Engineer: The target is Fumarylacetoacetase-like C-terminal domain-containing protein: MLQRPSKIVCVGRNYAAHAAELNNPIPSEPLLFIKPPSSWAVLPKIAIPTQQGACHHELEIAVRIAQPLRRATLREAREAIDAAALALDLTLRDVQDKLKQQGQPWERAKAFDGACVMAPWMEFSNLDVQLEQVQQSTFVLRRNGVEQQRGDARQMLMPIAELVAHISHVFSLEAGDVILTGTPAGVGPLTPRDMLELEWQIGSHSEKWSGQVIKND

The starting nanobody is: QVQLVESGGGVVQPGRSLRLSCAASGFPFYFFMMGWYRQAPGKQRELVASIIIFINETNYADSVKGRFTISRDNSKNTMYLQMNSLKPEDTAVYYCARSARPSSSLTEDDAYWGQGTQVTVSS

Analyst: Every structure and binding effect discussed here is computed, not measured.

Engineer: Numbering each chain sequentially, what's p.Tyr30Gln/p.Ser103Tyr in the nanobody likely to do to binding?

Analyst: Likely diminish it, so the starting design remains our reference. Its Tyr30, in CDR1, lies against target Glu29, Pro30, Met158 and His166 and hydrogen-bonds to that histidine. Ser103, in CDR3, meets target Pro159 and Glu162. The candidate has no reliable pose, and either mutation could be responsible.

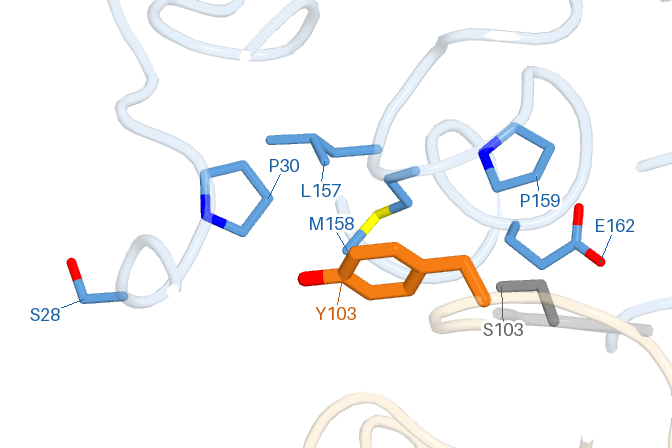
The p.Ser103Tyr site near target Pro159 and Glu162, with the old side chain gray, the new one orange and target residues blue. Each close-up shows one of several predicted models, with close polar atoms joined by dashes; the discussion ignores those that don't recur across predictions.

Engineer: Does p.Phe54Trp/p.Ser103Arg improve binding, or is it a liability?

Analyst: It's a predicted liability. In the reference, Phe54 of CDR2 rests on target Met158 and Glu162. Both mutations add bulk near that glutamate, so crowding is plausible, but the new contacts are uncertain and the two effects can't be separated.

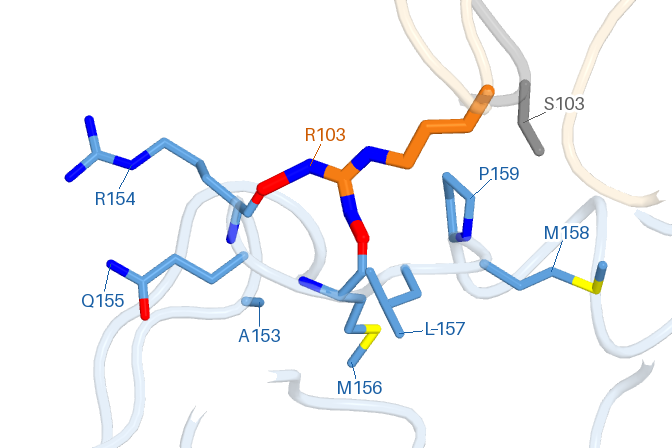
The p.Ser103Arg site with the target stretch from Ala153 to Pro159.

Engineer: Would p.Glu57Tyr disrupt binding to the target?

Analyst: Yes, modelled binding weakens. Glu57, in CDR2, touches target Thr73 and hydrogen-bonds to the backbone of Leu74. Tyrosine can't be placed with confidence, but losing the carboxylate probably costs that bond.

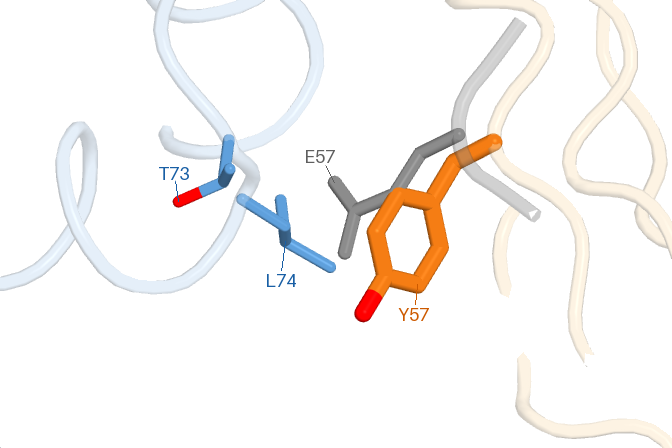
The p.Glu57Tyr site with target Thr73 and Leu74.

Engineer: What's p.Glu57Leu likely to do there?

Analyst: Likely diminish binding. Leucine might seem a match for target Leu74, but its side chain can't accept a hydrogen bond. Although this pose is also uncertain, both replacements suggest that glutamate's polar contact is worth more than extra hydrophobic surface.

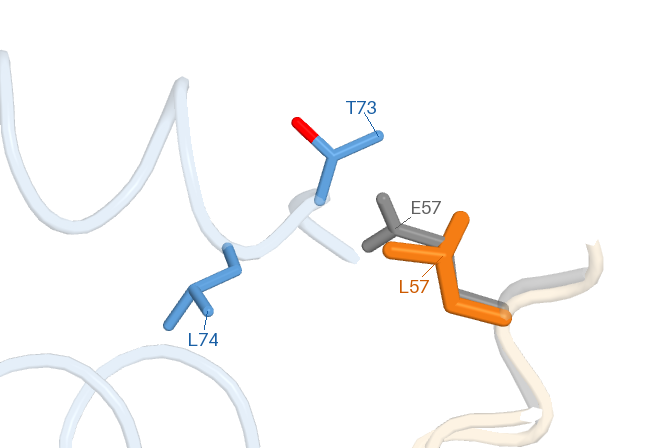
The p.Glu57Leu candidate laid onto the reference pose, with target Thr73 and Leu74.

Engineer: Does p.Ile52Val/p.Ile55Thr help binding, or is it a liability?

Analyst: It's expected to be a liability. In CDR2, Ile52 contacts target Leu74, while Ile55 sits against target Thr73, Ala165 and His169. Both side chains shrink, and threonine adds polarity, which may loosen the fit. No dependable pose emerges, and neither mutation can be blamed alone.

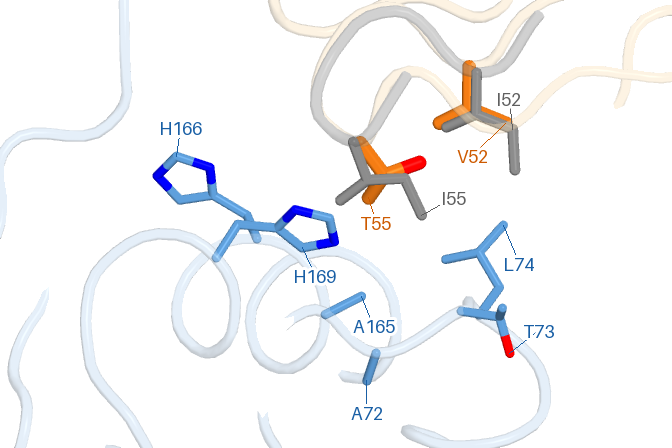
The p.Ile52Val/p.Ile55Thr sites with target Thr73, Leu74, Ala165 and His169.

Engineer: Would p.Phe31Tyr disrupt binding?

Analyst: No, it enhances predicted binding and becomes the reference. Phe31, in CDR1, lies against target Pro30, Leu157 and Met158. Tyrosine keeps those contacts and adds a hydrogen bond to the backbone of target Pro27. The gain probably comes from a hydroxyl reaching a polar partner while the ring still covers the nonpolar patch.

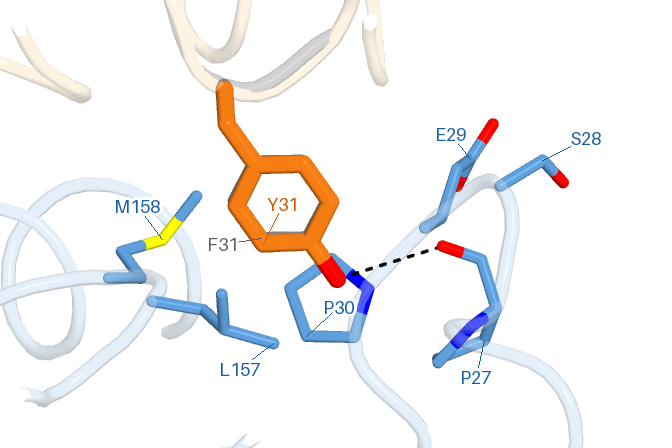
The p.Phe31Tyr site with target Pro27, Pro30, Leu157 and Met158.

Engineer: What's p.Ile55Gly likely to do to binding?

Analyst: Likely diminish it sharply. Glycine has no side chain to fill Ile55's place between target Thr73, in a loop, and Ala165 and His169, on a helix. It may also make CDR2 floppier, though both explanations are inferences without a trustworthy pose.

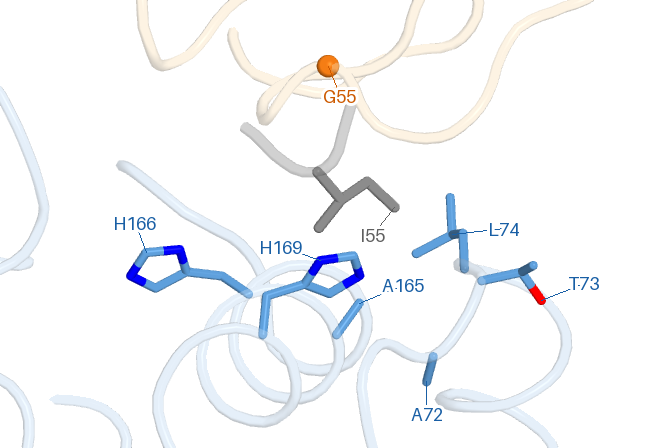
The p.Ile55Gly candidate laid onto the reference pose, with target Thr73, Ala165 and His169.

Engineer: Is p.Tyr30Ile an improvement or a liability?

Analyst: A severe liability for computed binding. The new contacts are unresolved, but a shorter, branched side chain probably can't span target Glu29, Pro30, Met158 and His166 as the ring does. It also lacks the hydroxyl, so this candidate can't tell us which feature matters.

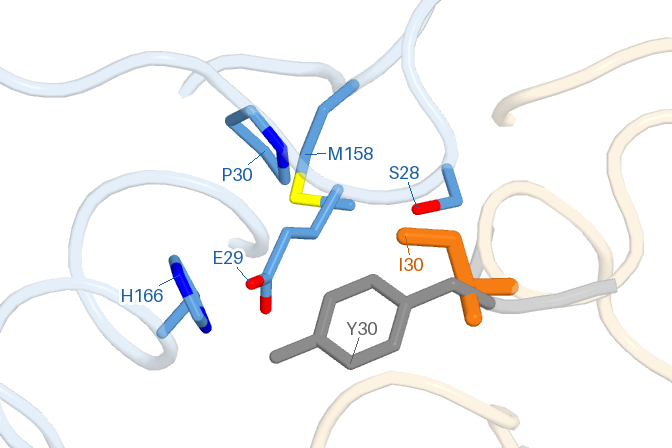
The p.Tyr30Ile site with target Glu29, Pro30, Met158 and His166.

Engineer: Would p.Ser103Gly disrupt binding to the target?

Analyst: No, binding is predicted to improve, and Gly103 joins Tyr31 in the reference. Serine rests against target Pro159 and Glu162, whereas glycine only grazes them, so the contacts don't explain the gain. Perhaps glycine lets CDR3 adopt a less strained shape.

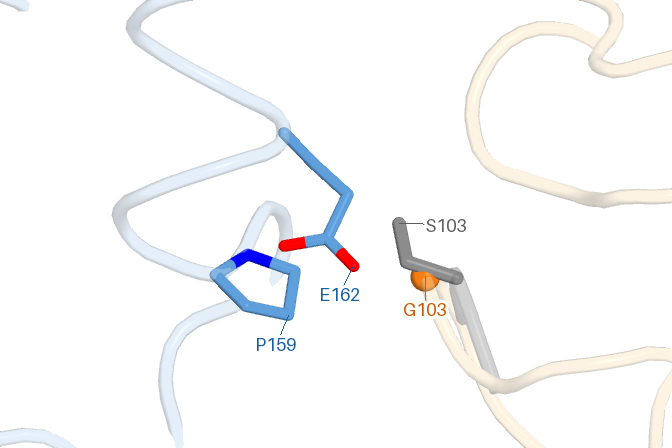
The p.Ser103Gly site with target Pro159 and Glu162.

Engineer: What's p.Tyr31Leu likely to do to binding?

Analyst: Likely reduce it greatly. In the current reference, Tyr31 touches target Glu29 as well as Pro30, Leu157 and Met158, and bonds to the Pro27 backbone. Leucine offers neither ring nor hydroxyl and gives no convincing pose. Hydrophobicity alone seems insufficient here.

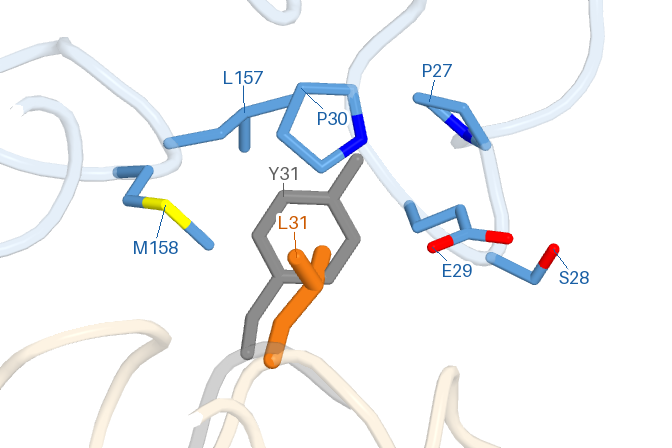
The p.Tyr31Leu site with target Pro27, Glu29, Pro30, Leu157 and Met158.

Engineer: Does p.Tyr30Phe/p.Ile52Leu improve binding, or is it a liability?

Analyst: It improves modelled binding, and both mutations enter the reference. Phe30 keeps the contacts with target Glu29, Pro30, Met158 and His166 but gives up the hydrogen bond. Leu52 meets target Leu74, as isoleucine does. These contacts don't account for the gain, and neither mutation can take sole credit. They do suggest that binder position 30 needs its ring more than its hydroxyl.

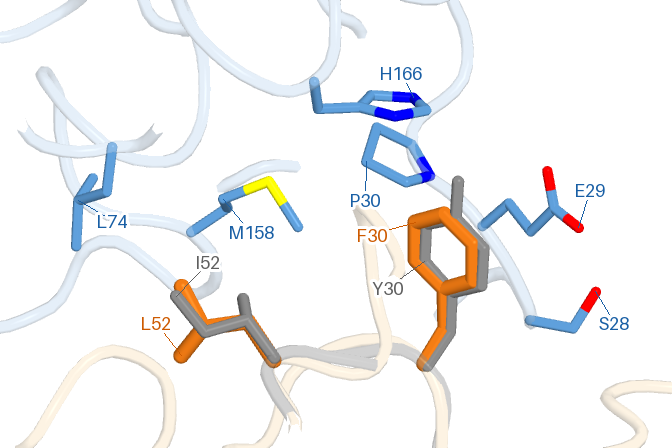
The p.Tyr30Phe/p.Ile52Leu sites with target Glu29, Pro30, Leu74, Met158 and His166.

Engineer: Would p.Ile55Ala disrupt binding?

Analyst: Yes, the predicted disruption is large. The reference's Ile55 now contacts target His166 along with Thr73, Ala165 and His169. Alanine's placement is uncertain, but its methyl is probably too small for that space. Since alanine is less flexible than glycine, lost packing looks like the simpler explanation for both.

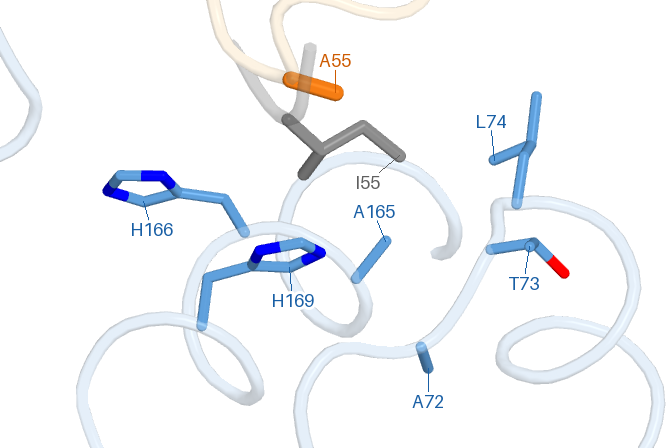
The p.Ile55Ala site with target Thr73, Ala165, His166 and His169.

Engineer: What's p.Phe30Ile/p.Ile55Leu likely to do to binding?

Analyst: Likely diminish it substantially, with no clear pose to inspect. Isoleucine removes the ring that spans target Pro30 and His166, while leucine changes the branching beside target Ala165 and His169. Given p.Tyr30Ile, the missing ring could be enough to explain this, so the effect of Leu55 alone stays unknown.

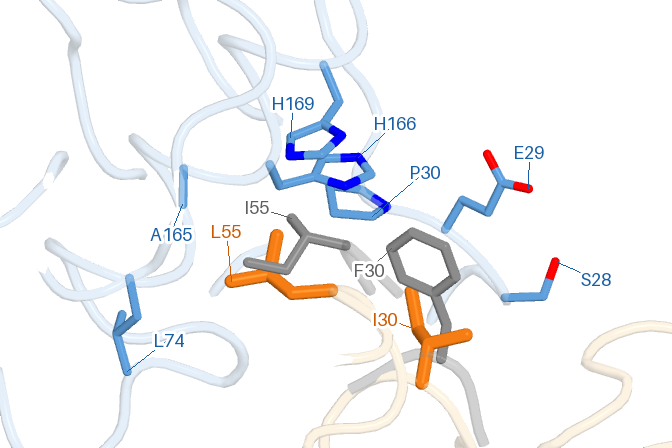
The p.Phe30Ile/p.Ile55Leu sites with target Pro30, Ala165, His166 and His169.

Engineer: Does p.Leu52Asn improve binding, or is it a liability?

Analyst: It's a major liability in the predictions. Leu52 sits against target Leu74, while asparagine only brushes Leu74 and Glu162. Elsewhere, binder Tyr31 loses target Glu29 and Pro30, binder Pro28 and Tyr31 pick up target Ile26, and the Phe54 backbone gains a hydrogen bond to target His166. A polar amide seems a poor partner for Leu74, and the rearranged contacts apparently don't compensate.

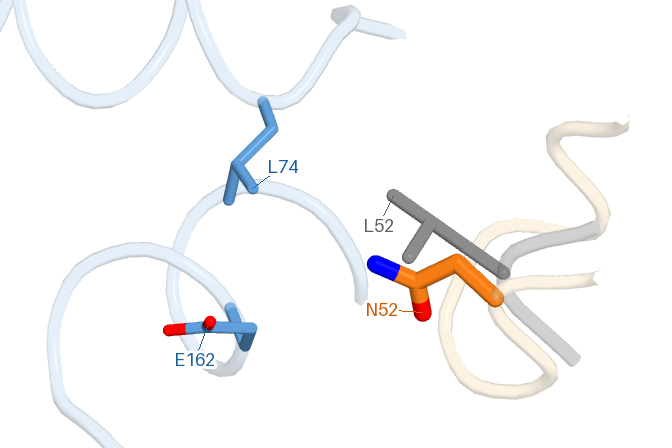
The p.Leu52Asn site with target Leu74 and Glu162.

Engineer: Would p.Phe30His disrupt binding to the target?

Analyst: Yes, computed binding falls steeply. Histidine still touches target Glu29 and His166, and even hydrogen-bonds to the latter, but it loses phenylalanine's contacts with target Pro30 and Met158. Those nonpolar residues seem to need a larger, more hydrophobic ring.

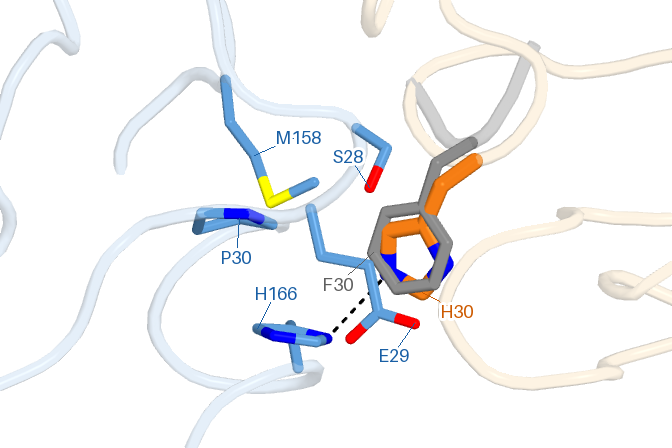
The p.Phe30His site with target Glu29, Pro30, Met158 and His166.

Engineer: What's p.Tyr31Asn likely to do to binding?

Analyst: Likely weaken it severely. Asparagine hydrogen-bonds to the target backbone at Leu157 instead of Pro27, and of tyrosine's packing partners it keeps only Met158. Binder Pro102 gains a contact with target Pro159, but that apparently can't replace the ring's broad coverage.

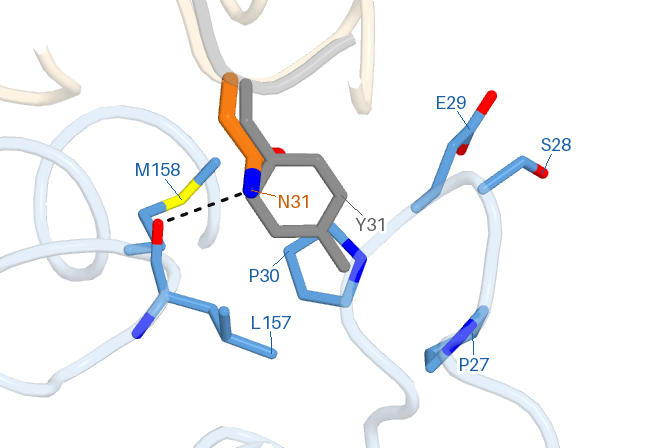
The p.Tyr31Asn site with target Pro27, Pro30, Leu157 and Met158.

Engineer: Which candidate comes out best overall?

Analyst: The one carrying p.Tyr30Phe/p.Phe31Tyr/p.Ile52Leu/p.Ser103Gly. Its predicted binding is far better than the starting design's, and its interface is modelled with confidence. Its sequence is: QVQLVESGGGVVQPGRSLRLSCAASGFPFFYFMMGWYRQAPGKQRELVASILIFINETNYADSVKGRFTISRDNSKNTMYLQMNSLKPEDTAVYYCARSARPGSSLTEDDAYWGQGTQVTVSS

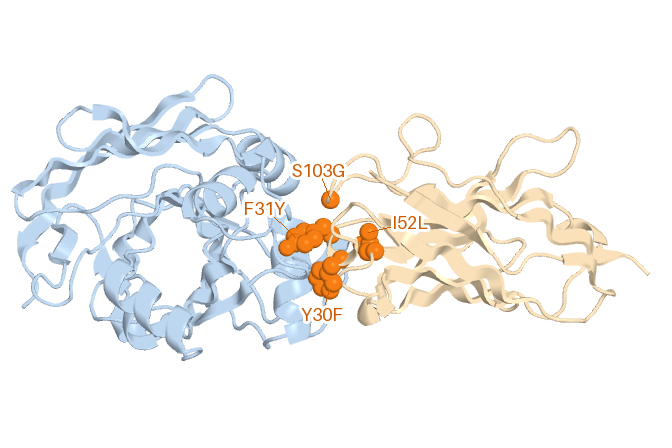
The whole final complex, with the target pale blue, the binder pale orange and side chains that differ from the start as orange spheres.

Engineer: So what does this target want from a binder?

Analyst: The predictions favor two large aromatic residues in CDR1. Binder position 30 suits phenylalanine or tyrosine, reaching across target Pro30, Met158 and His166. Position 31 does best with tyrosine, which combines similar packing with a hydrogen bond to the target's Pro27 backbone.

In CDR2, they favor leucine or isoleucine at 52 against target Leu74, isoleucine at 55 between target Thr73 and the helix bearing Ala165 and His169, and glutamate at 57 for the Leu74 backbone. Binder Phe54 covers target Met158 and Glu162, and binder Pro102 meets target Leu157, though no candidate isolates either one's contribution. At binder position 103, glycine is preferred despite making little contact.

They argue against shrinking residue 55, putting aliphatic or smaller polar side chains at 30 or 31, placing asparagine at 52, or trading Glu57 for a hydrophobic residue. Bulk at 103 is suspect, but appears only alongside other mutations. On this surface, a new hydrogen bond is expected to help binding only when the nonpolar packing around it survives.